The surface this nanobody covered on its target, a Fic family protein from Bacteroidaceae, was a patch of helices and loops where hydrophobic side chains sat among acidic and basic ones. All structures and binding effects described here were computed, and none was measured.

Target sequence: MKDSYTPSHTPSDDDFTSSHDEIQNKSDIMTPQDKVFEFCKSPKSIVEIAEMLGVNDRRWVRKKYIAPFIGIKLQMTIPDEPNSQNQKYVSIEK

Starting nanobody: QVQLVESGGGLVQAEGSLRLSCLVSGDVSLYAPMGWYRQAPGKQREFVARIGFFDRLEYADSVRGRFTISKDNSKKTLYLQMGSLQPEDTAVYYCRLDALLDYWGQGTQVTVSS

Folding the sequences together gives this model.
């Protein structure tokens, strides 16, 4: 289900963005997944990740942006207790 | 629904100061990158300042040393302190929040008279 762009894409800001600004800012444009990896360069809880994305559904965030990447680009700080209330996620550098 | 509302614009004399505010409402926090852009009459919108992840700051060369970007997460507000204002700073100033979606405010007019 494509989730993020339908309601807020309609009032397009592309009409206000110059071609020069778009070119310079394309190096700063991240996919939501890239934002999660950058944000998690220091340890973050599921609450913090969801708040950064502006999404209330933490289970959806975990399923879409966290679980598929554990052991690949993210790791748990408490791997022995996956459901720990103190669990945080940190990006794997490499 | 996430909304951004700018305020604090107005008419100011050259060399004066203004502080712009951007109130963010909705189910979002200010952890995502945020910034200010401006569009002068007859010109393209240009980057002014940004707070990125880990509070990394970036400024356009034309405003570095004169403008200061900051935020207050408890008030869900992004600020732009503008000092040493010149007529060339006259523009509509827009707030941006780059979260799951890319959110923009409607803008606030800043006019610097000589």
């Amino acid at each position: 289900m494509k989730d993020s762009y339908t309601p807020s894409h309609t009032p397009s800001d592309d009409d206000f963005t110059s071609s020069h600004d778009e070119i310079q800012n394309k190096s700063d444009i991240m996919t939501p997944q890239d934002k999660v990896f950058e944000f998690c360069k220091s340890p973050k809880s599921i609450v913090e990740i969801a708040e950064m994305l502006g999404v209330n559904d933490r289970r959806w965030v975990r399923k879409k942006y966290i679980a598929p990447f554990i052991g690949i680009k993210l790791q748990m700080t408490i791997p022995d207790e996956p459901n720990s209330q103190n669990q945080k996620y940190v990006s794997i550098e490499k | 629904q996430v909304q951004l509302v700018e305020s604090g614009g107005g008419l100011v004399q050259a060399e004066g100061s203004l502080r712009l505010s951007c109130l963010v409402s909705g189910d979002v926090s200010l952890y995502a990158p945020m910034g200010w852009y401006r569009q002068a009459p007859g010109k393209q919108r240009e980057f002014v300042a940004r707070i990125g992840f880990f509070d990394r700051l970036e400024y356009a060369d034309s405003v570095r040393g004169r403008f200061t970007i900051s935020k207050d997460n408890s008030k869900k507000t992004l600020y732009l302190q503008m000092g040493s204002l010149q007529p060339e700073d006259t523009a509509v100033y827009y707030c941006r929040l780059d979260a799951l979606l890319d959110y923009w405010g409607q803008g606030t007019q800043v006019t610097v008279s000589s």

Numbering is sequential along each chain, with no antibody scheme. At the start, the binder's CDR1 lay along target E51 to N56, its CDR2 reached F39, and its CDR3 met K35 and L53. Each mutant was made from, and compared with, the working design, meaning the best so far.

All told, the P33I mutant was predicted to bind more strongly. The CDR1 proline had made no steady contact, whereas isoleucine grazed target M30. The pose shifted and binder A32 loosened against target M52, so a change in loop shape may have mattered as much as the small new contact. P33I was kept.

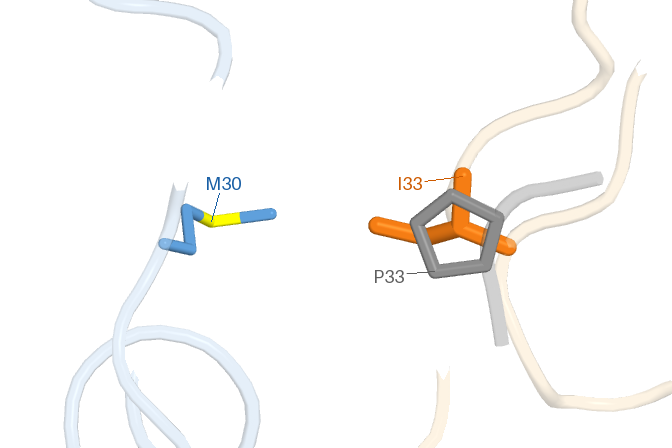
P33I beside target M30, with the old side chain gray, the new one orange and target residues blue. Each close-up shows one of several predicted models, with close polar atoms joined by dashes; the description keeps to bonds found in a majority of the models.

In silico, F53N+R96I lowered affinity sharply and was dropped. F53 in CDR2 had nestled against target K35, E38, F39 and M52, while R96 in CDR3 only brushed target Q24. The mutant could not be placed reliably. Losing the aromatic ring seemed the likelier cause, though this pair could not separate the two.

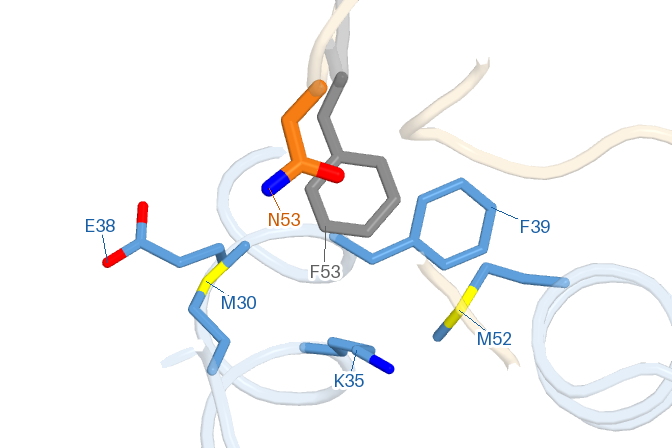
F53N laid onto the earlier pose, among target M30, K35, E38, F39 and M52.

The model suggested that A32M+F54M greatly hindered recognition. A32 in CDR1 had lightly touched target M52, and F54 in CDR2 had rested on target K41 and S42. No trustworthy complex emerged, and the pair was discarded. Crowding at 32 or the loss of a flat ring at 54 could each have been responsible.

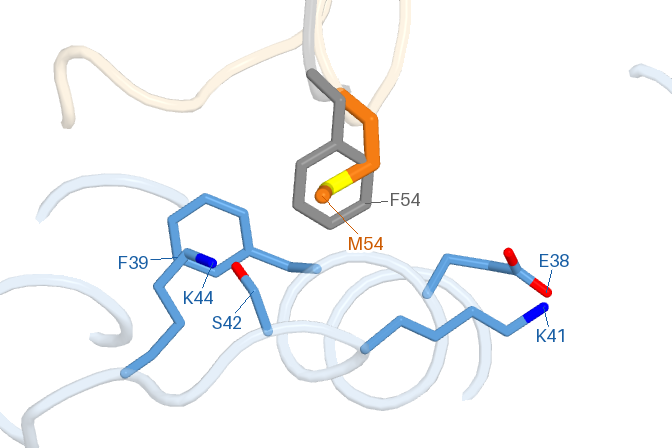
F54M laid onto the earlier pose, near target E38, F39, K41, S42 and K44.

V28T+L101R against the working design gave the predicted advantage to the mutant. In CDR1, valine had leaned on target G54, and threonine instead hydrogen-bonded to the backbone of target E51. In CDR3, L101 had lacked a steady partner, while arginine skimmed target D3, S4, H9 and P11. The pose moved, and binder D98 settled against target K35. Both substitutions were kept, with the credit unassigned.

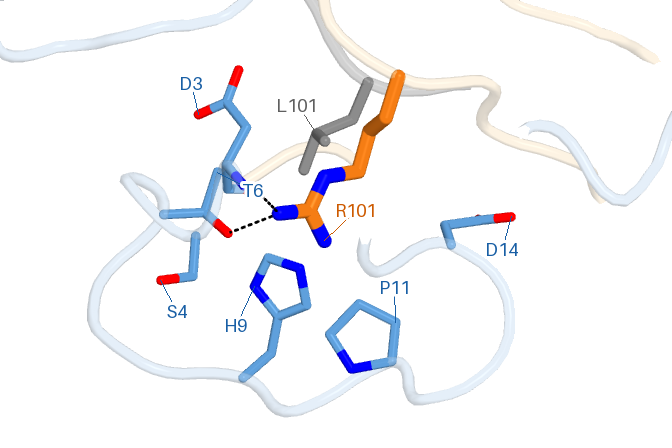
L101R, with the old binder laid onto the new pose, near target D3, S4, T6, H9, P11 and D14.

Overall, the T28I+Y31K mutant was expected to bind more tightly. Isoleucine gave up the threonine's hydrogen bond and restored packing with target G54, while binder S29 gained a bond to the E51 backbone. Y31 in CDR1 had covered target F39, E48, E51 and M52, and lysine retained only E51 and M52. Some contacts elsewhere also faded as the pose shifted. A positive charge near the glutamates may have compensated, though neither change was isolated. Both were carried forward.

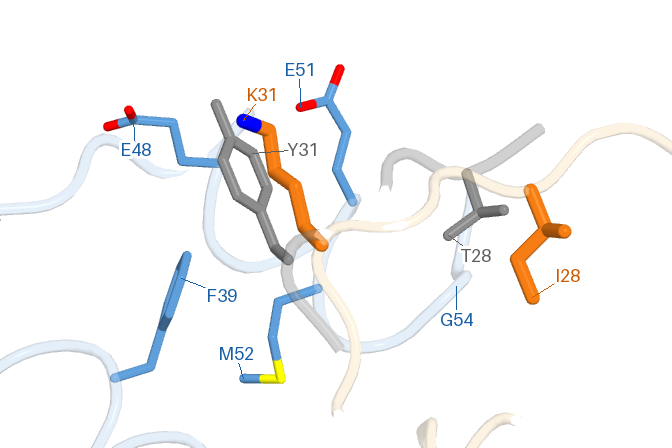
Y31K and T28I with target F39, E48, E51, M52 and G54.

By calculation, R50G+G52Y left affinity about the same and was not adopted. Glycine removed the salt bridge from CDR2 to target D28, and position 52 had no steady contact before or after. Framework Y37 also lost its hold on D28 in the shifted pose. The tie suggested that the R50 bridge was dispensable.

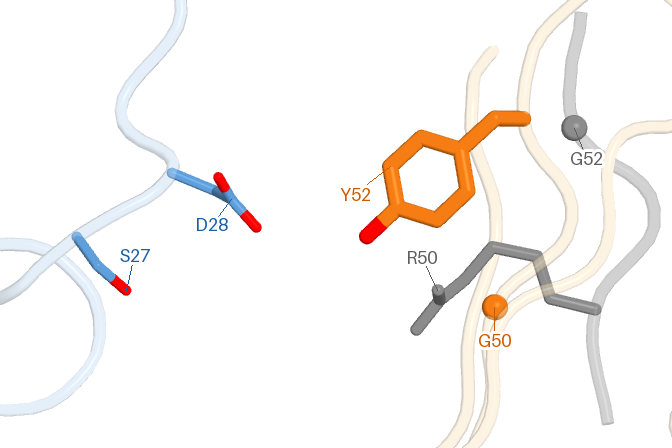
R50G and G52Y near target S27 and D28.

According to the model, A32N+R96H severely impaired recognition. A32 and R96 had made only glancing contact, with target M52 and D28 respectively, yet the mutant had no dependable pose and was rejected. Such light contacts did not explain so large a loss.

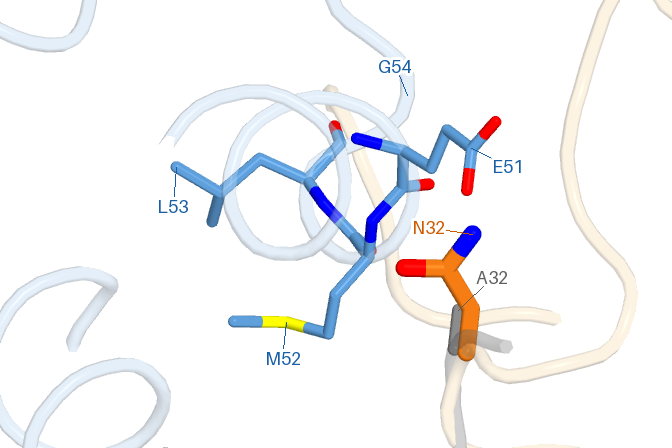
A32N laid onto the earlier pose, beside target E51, M52, L53 and G54.

F53N alone against the working design left the working design far ahead in predicted binding. With the ring gone from target K35, E38, F39 and M52, no convincing complex formed, so this substitution was enough by itself. A small polar amide presumably could not replace a phenyl ring lying against F39, M52 and the aliphatic stems of the charged residues.

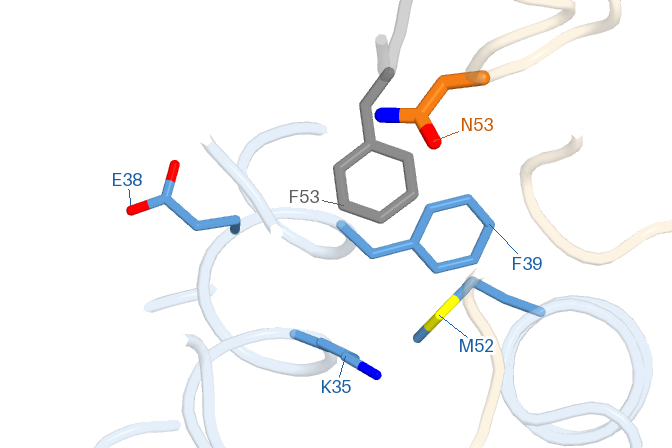
F53N with target K35, E38, F39 and M52.

On balance, the A32G+G52Y mutant was predicted to bind much as before. Glycine grazed target M52 as alanine had. Position 52, previously out of contact, now put a tyrosine against target S27 and M30, and the shifted pose brought binder D98 closer against target K35. The added contact brought no net benefit, so the working design stood.

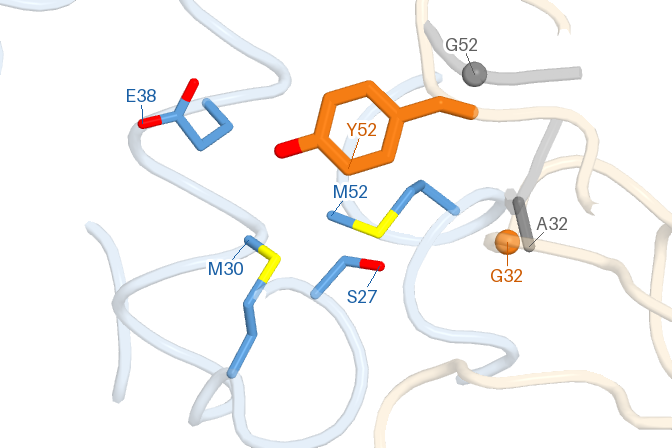
G52Y and A32G with target S27, M30, E38 and M52.

In silico, S29N+A32V reduced affinity and was set aside. S29 in CDR1 had hydrogen-bonded to the backbone of target E51, which asparagine merely brushed. Valine spread the alanine's faint M52 contact across target E51 to G54. Meanwhile, binder K31 slipped off M52, and binder F54 left target K41 and S42. The larger side chains may have nudged the loops out of place.

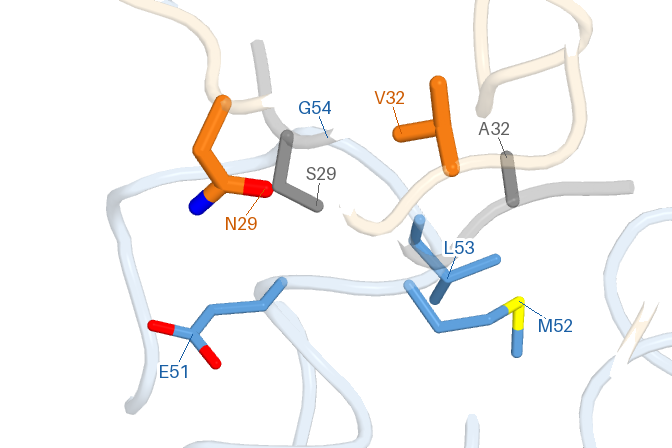
A32V and S29N along target E51, M52, L53 and G54.

The model indicated that F53P+R96W badly disrupted recognition, and it too was dropped. It removed the ring from target K35, E38, F39 and M52 and replaced the arginine bordering target D28, leaving no credible pose. This fitted a need for phenylalanine at 53, although proline's backbone constraint or tryptophan's bulk could have contributed.

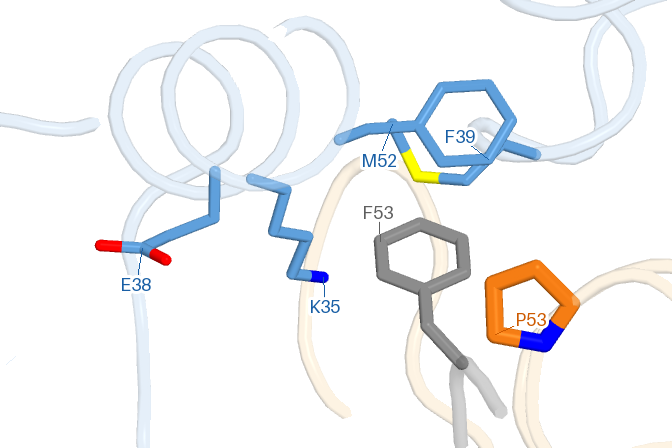
F53P with target K35, E38, F39 and M52.

F54Y+L100Y against the working design came out in the working design's favor for predicted binding. F54 had rested on target K41 and S42, and tyrosine traded the K41 contact for hydrogen bonds with target F39, S42 and K44. Y100 in CDR3 kept the leucine's contacts with target P32, L53, V55, W60 and Y65, including the backbone bond to L53, and added P11. New salt bridges appeared too as the pose shifted, so the contacts did not explain the decline.

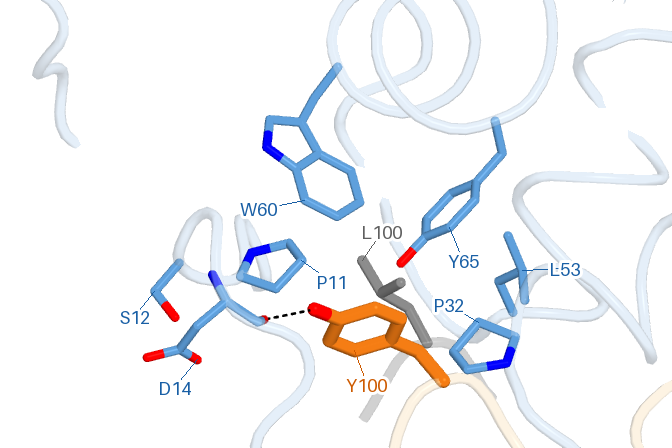
L100Y among target P11, S12, D14, P32, L53, W60 and Y65.

Taken together, D98V+L100V was predicted to bind far more weakly and was rejected. In CDR3, D98 had formed a salt bridge with target K35, and L100 had occupied the hydrophobic site around target L53 and W60. The mutant could not be positioned with confidence. Valine offers lysine no polar partner and reaches less far than leucine, so either change might have hurt.

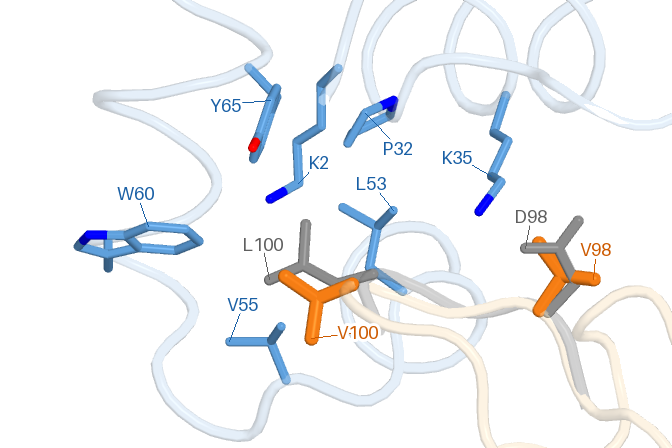
L100V and D98V laid onto the earlier pose, with target K2, P32, K35, L53, V55, W60 and Y65.

Computationally, K31F+D102P cut affinity steeply and was not kept. Lysine had lain against target E51 and M52, whereas phenylalanine contacted target F39, E48 and M52 in an altered pose. Position 102 in CDR3 had no steady contact in either form. The lost charge near E51 or a proline-distorted CDR3 were both possible causes.

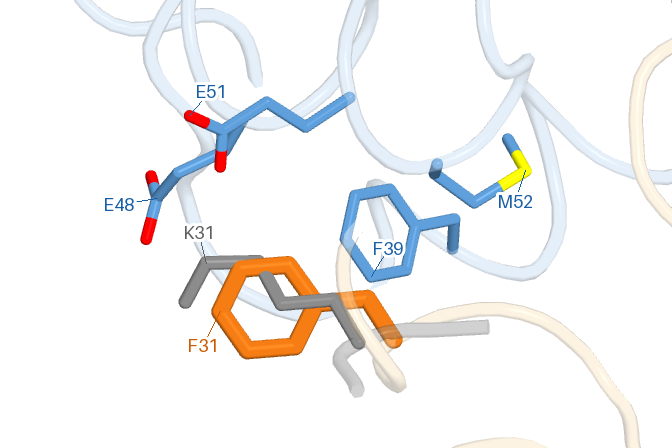
K31F with target F39, E48, E51 and M52.

The model suggested that R50G+D98S enhanced recognition. The R50 salt bridge to target D28 disappeared, and serine replaced the D98 bridge to target K35 with a hydrogen bond. The binder shifted, seating I33 on target M30 and bringing framework Y37 and F47 to target N25. That reseating may have outweighed the lost charge pairs. Since R50G had earlier tied alongside G52Y, it could not be credited alone. Both substitutions were retained.

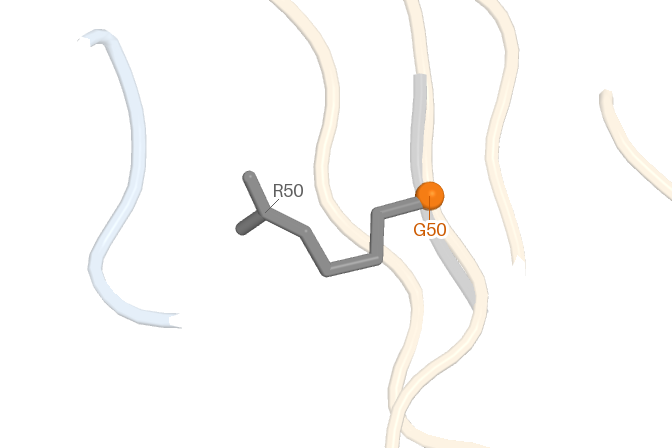
R50G, with the old binder laid onto the new pose and no target residue near enough to draw.

I33L+S98N against the working design gave the computed edge to the working design. Isoleucine had contacted target S27 and M30, while leucine swapped M30 for K35. Asparagine kept serine's hydrogen bond to target K35. As the pose moved, binder Y37 lost its bond to target N25 and binder R96 lost its bonds to target S27, which may account for the drop.

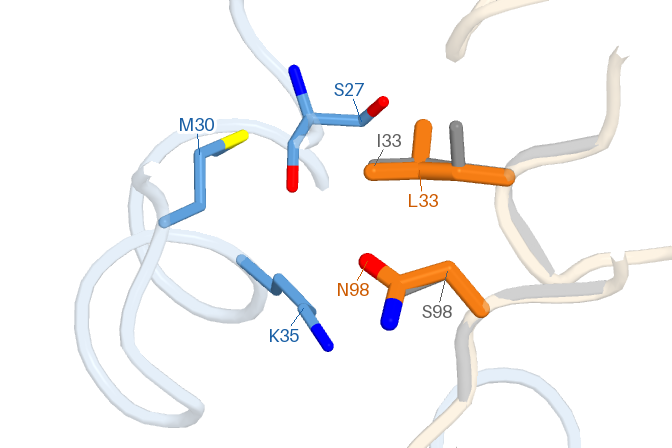
I33L and S98N, with the old binder laid onto the new pose, near target S27, M30 and K35.

The best design therefore carried V28I+Y31K+P33I+R50G+D98S+L101R. It was predicted to bind far better than the start, with a confidently modelled interface.

Final nanobody: QVQLVESGGGLVQAEGSLRLSCLVSGDISLKAIMGWYRQAPGKQREFVAGIGFFDRLEYADSVRGRFTISKDNSKKTLYLQMGSLQPEDTAVYYCRLSALRDYWGQGTQVTVSS

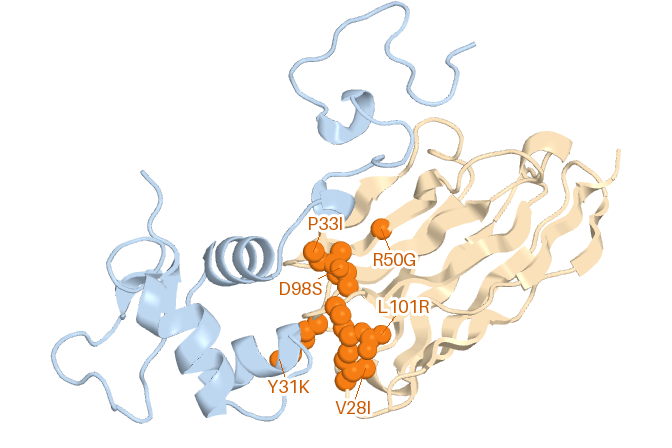
The final complex, with the target pale blue, the binder pale orange and changed side chains as orange spheres.

For this target, the predictions most clearly favored keeping binder F53 against target K35, E38, F39 and M52, with isoleucine at 33 toward target M30. The remaining preferences came from paired substitutions and were less certain. They were leucine at 100 in the hydrophobic site around target L53 and W60, phenylalanine at 54 by target K41 and S42, and a small residue at 32. The favored polar partners were binder S29 and K31 for target E51, binder R96 for target S27 and D28, and binder S98 for target K35.

The predictions argued against removing the ring at 53, and every mutant that enlarged 32 or replaced R96 or L100 also fared worse. Extra contacts or salt bridges alone were no guarantee of better predicted binding.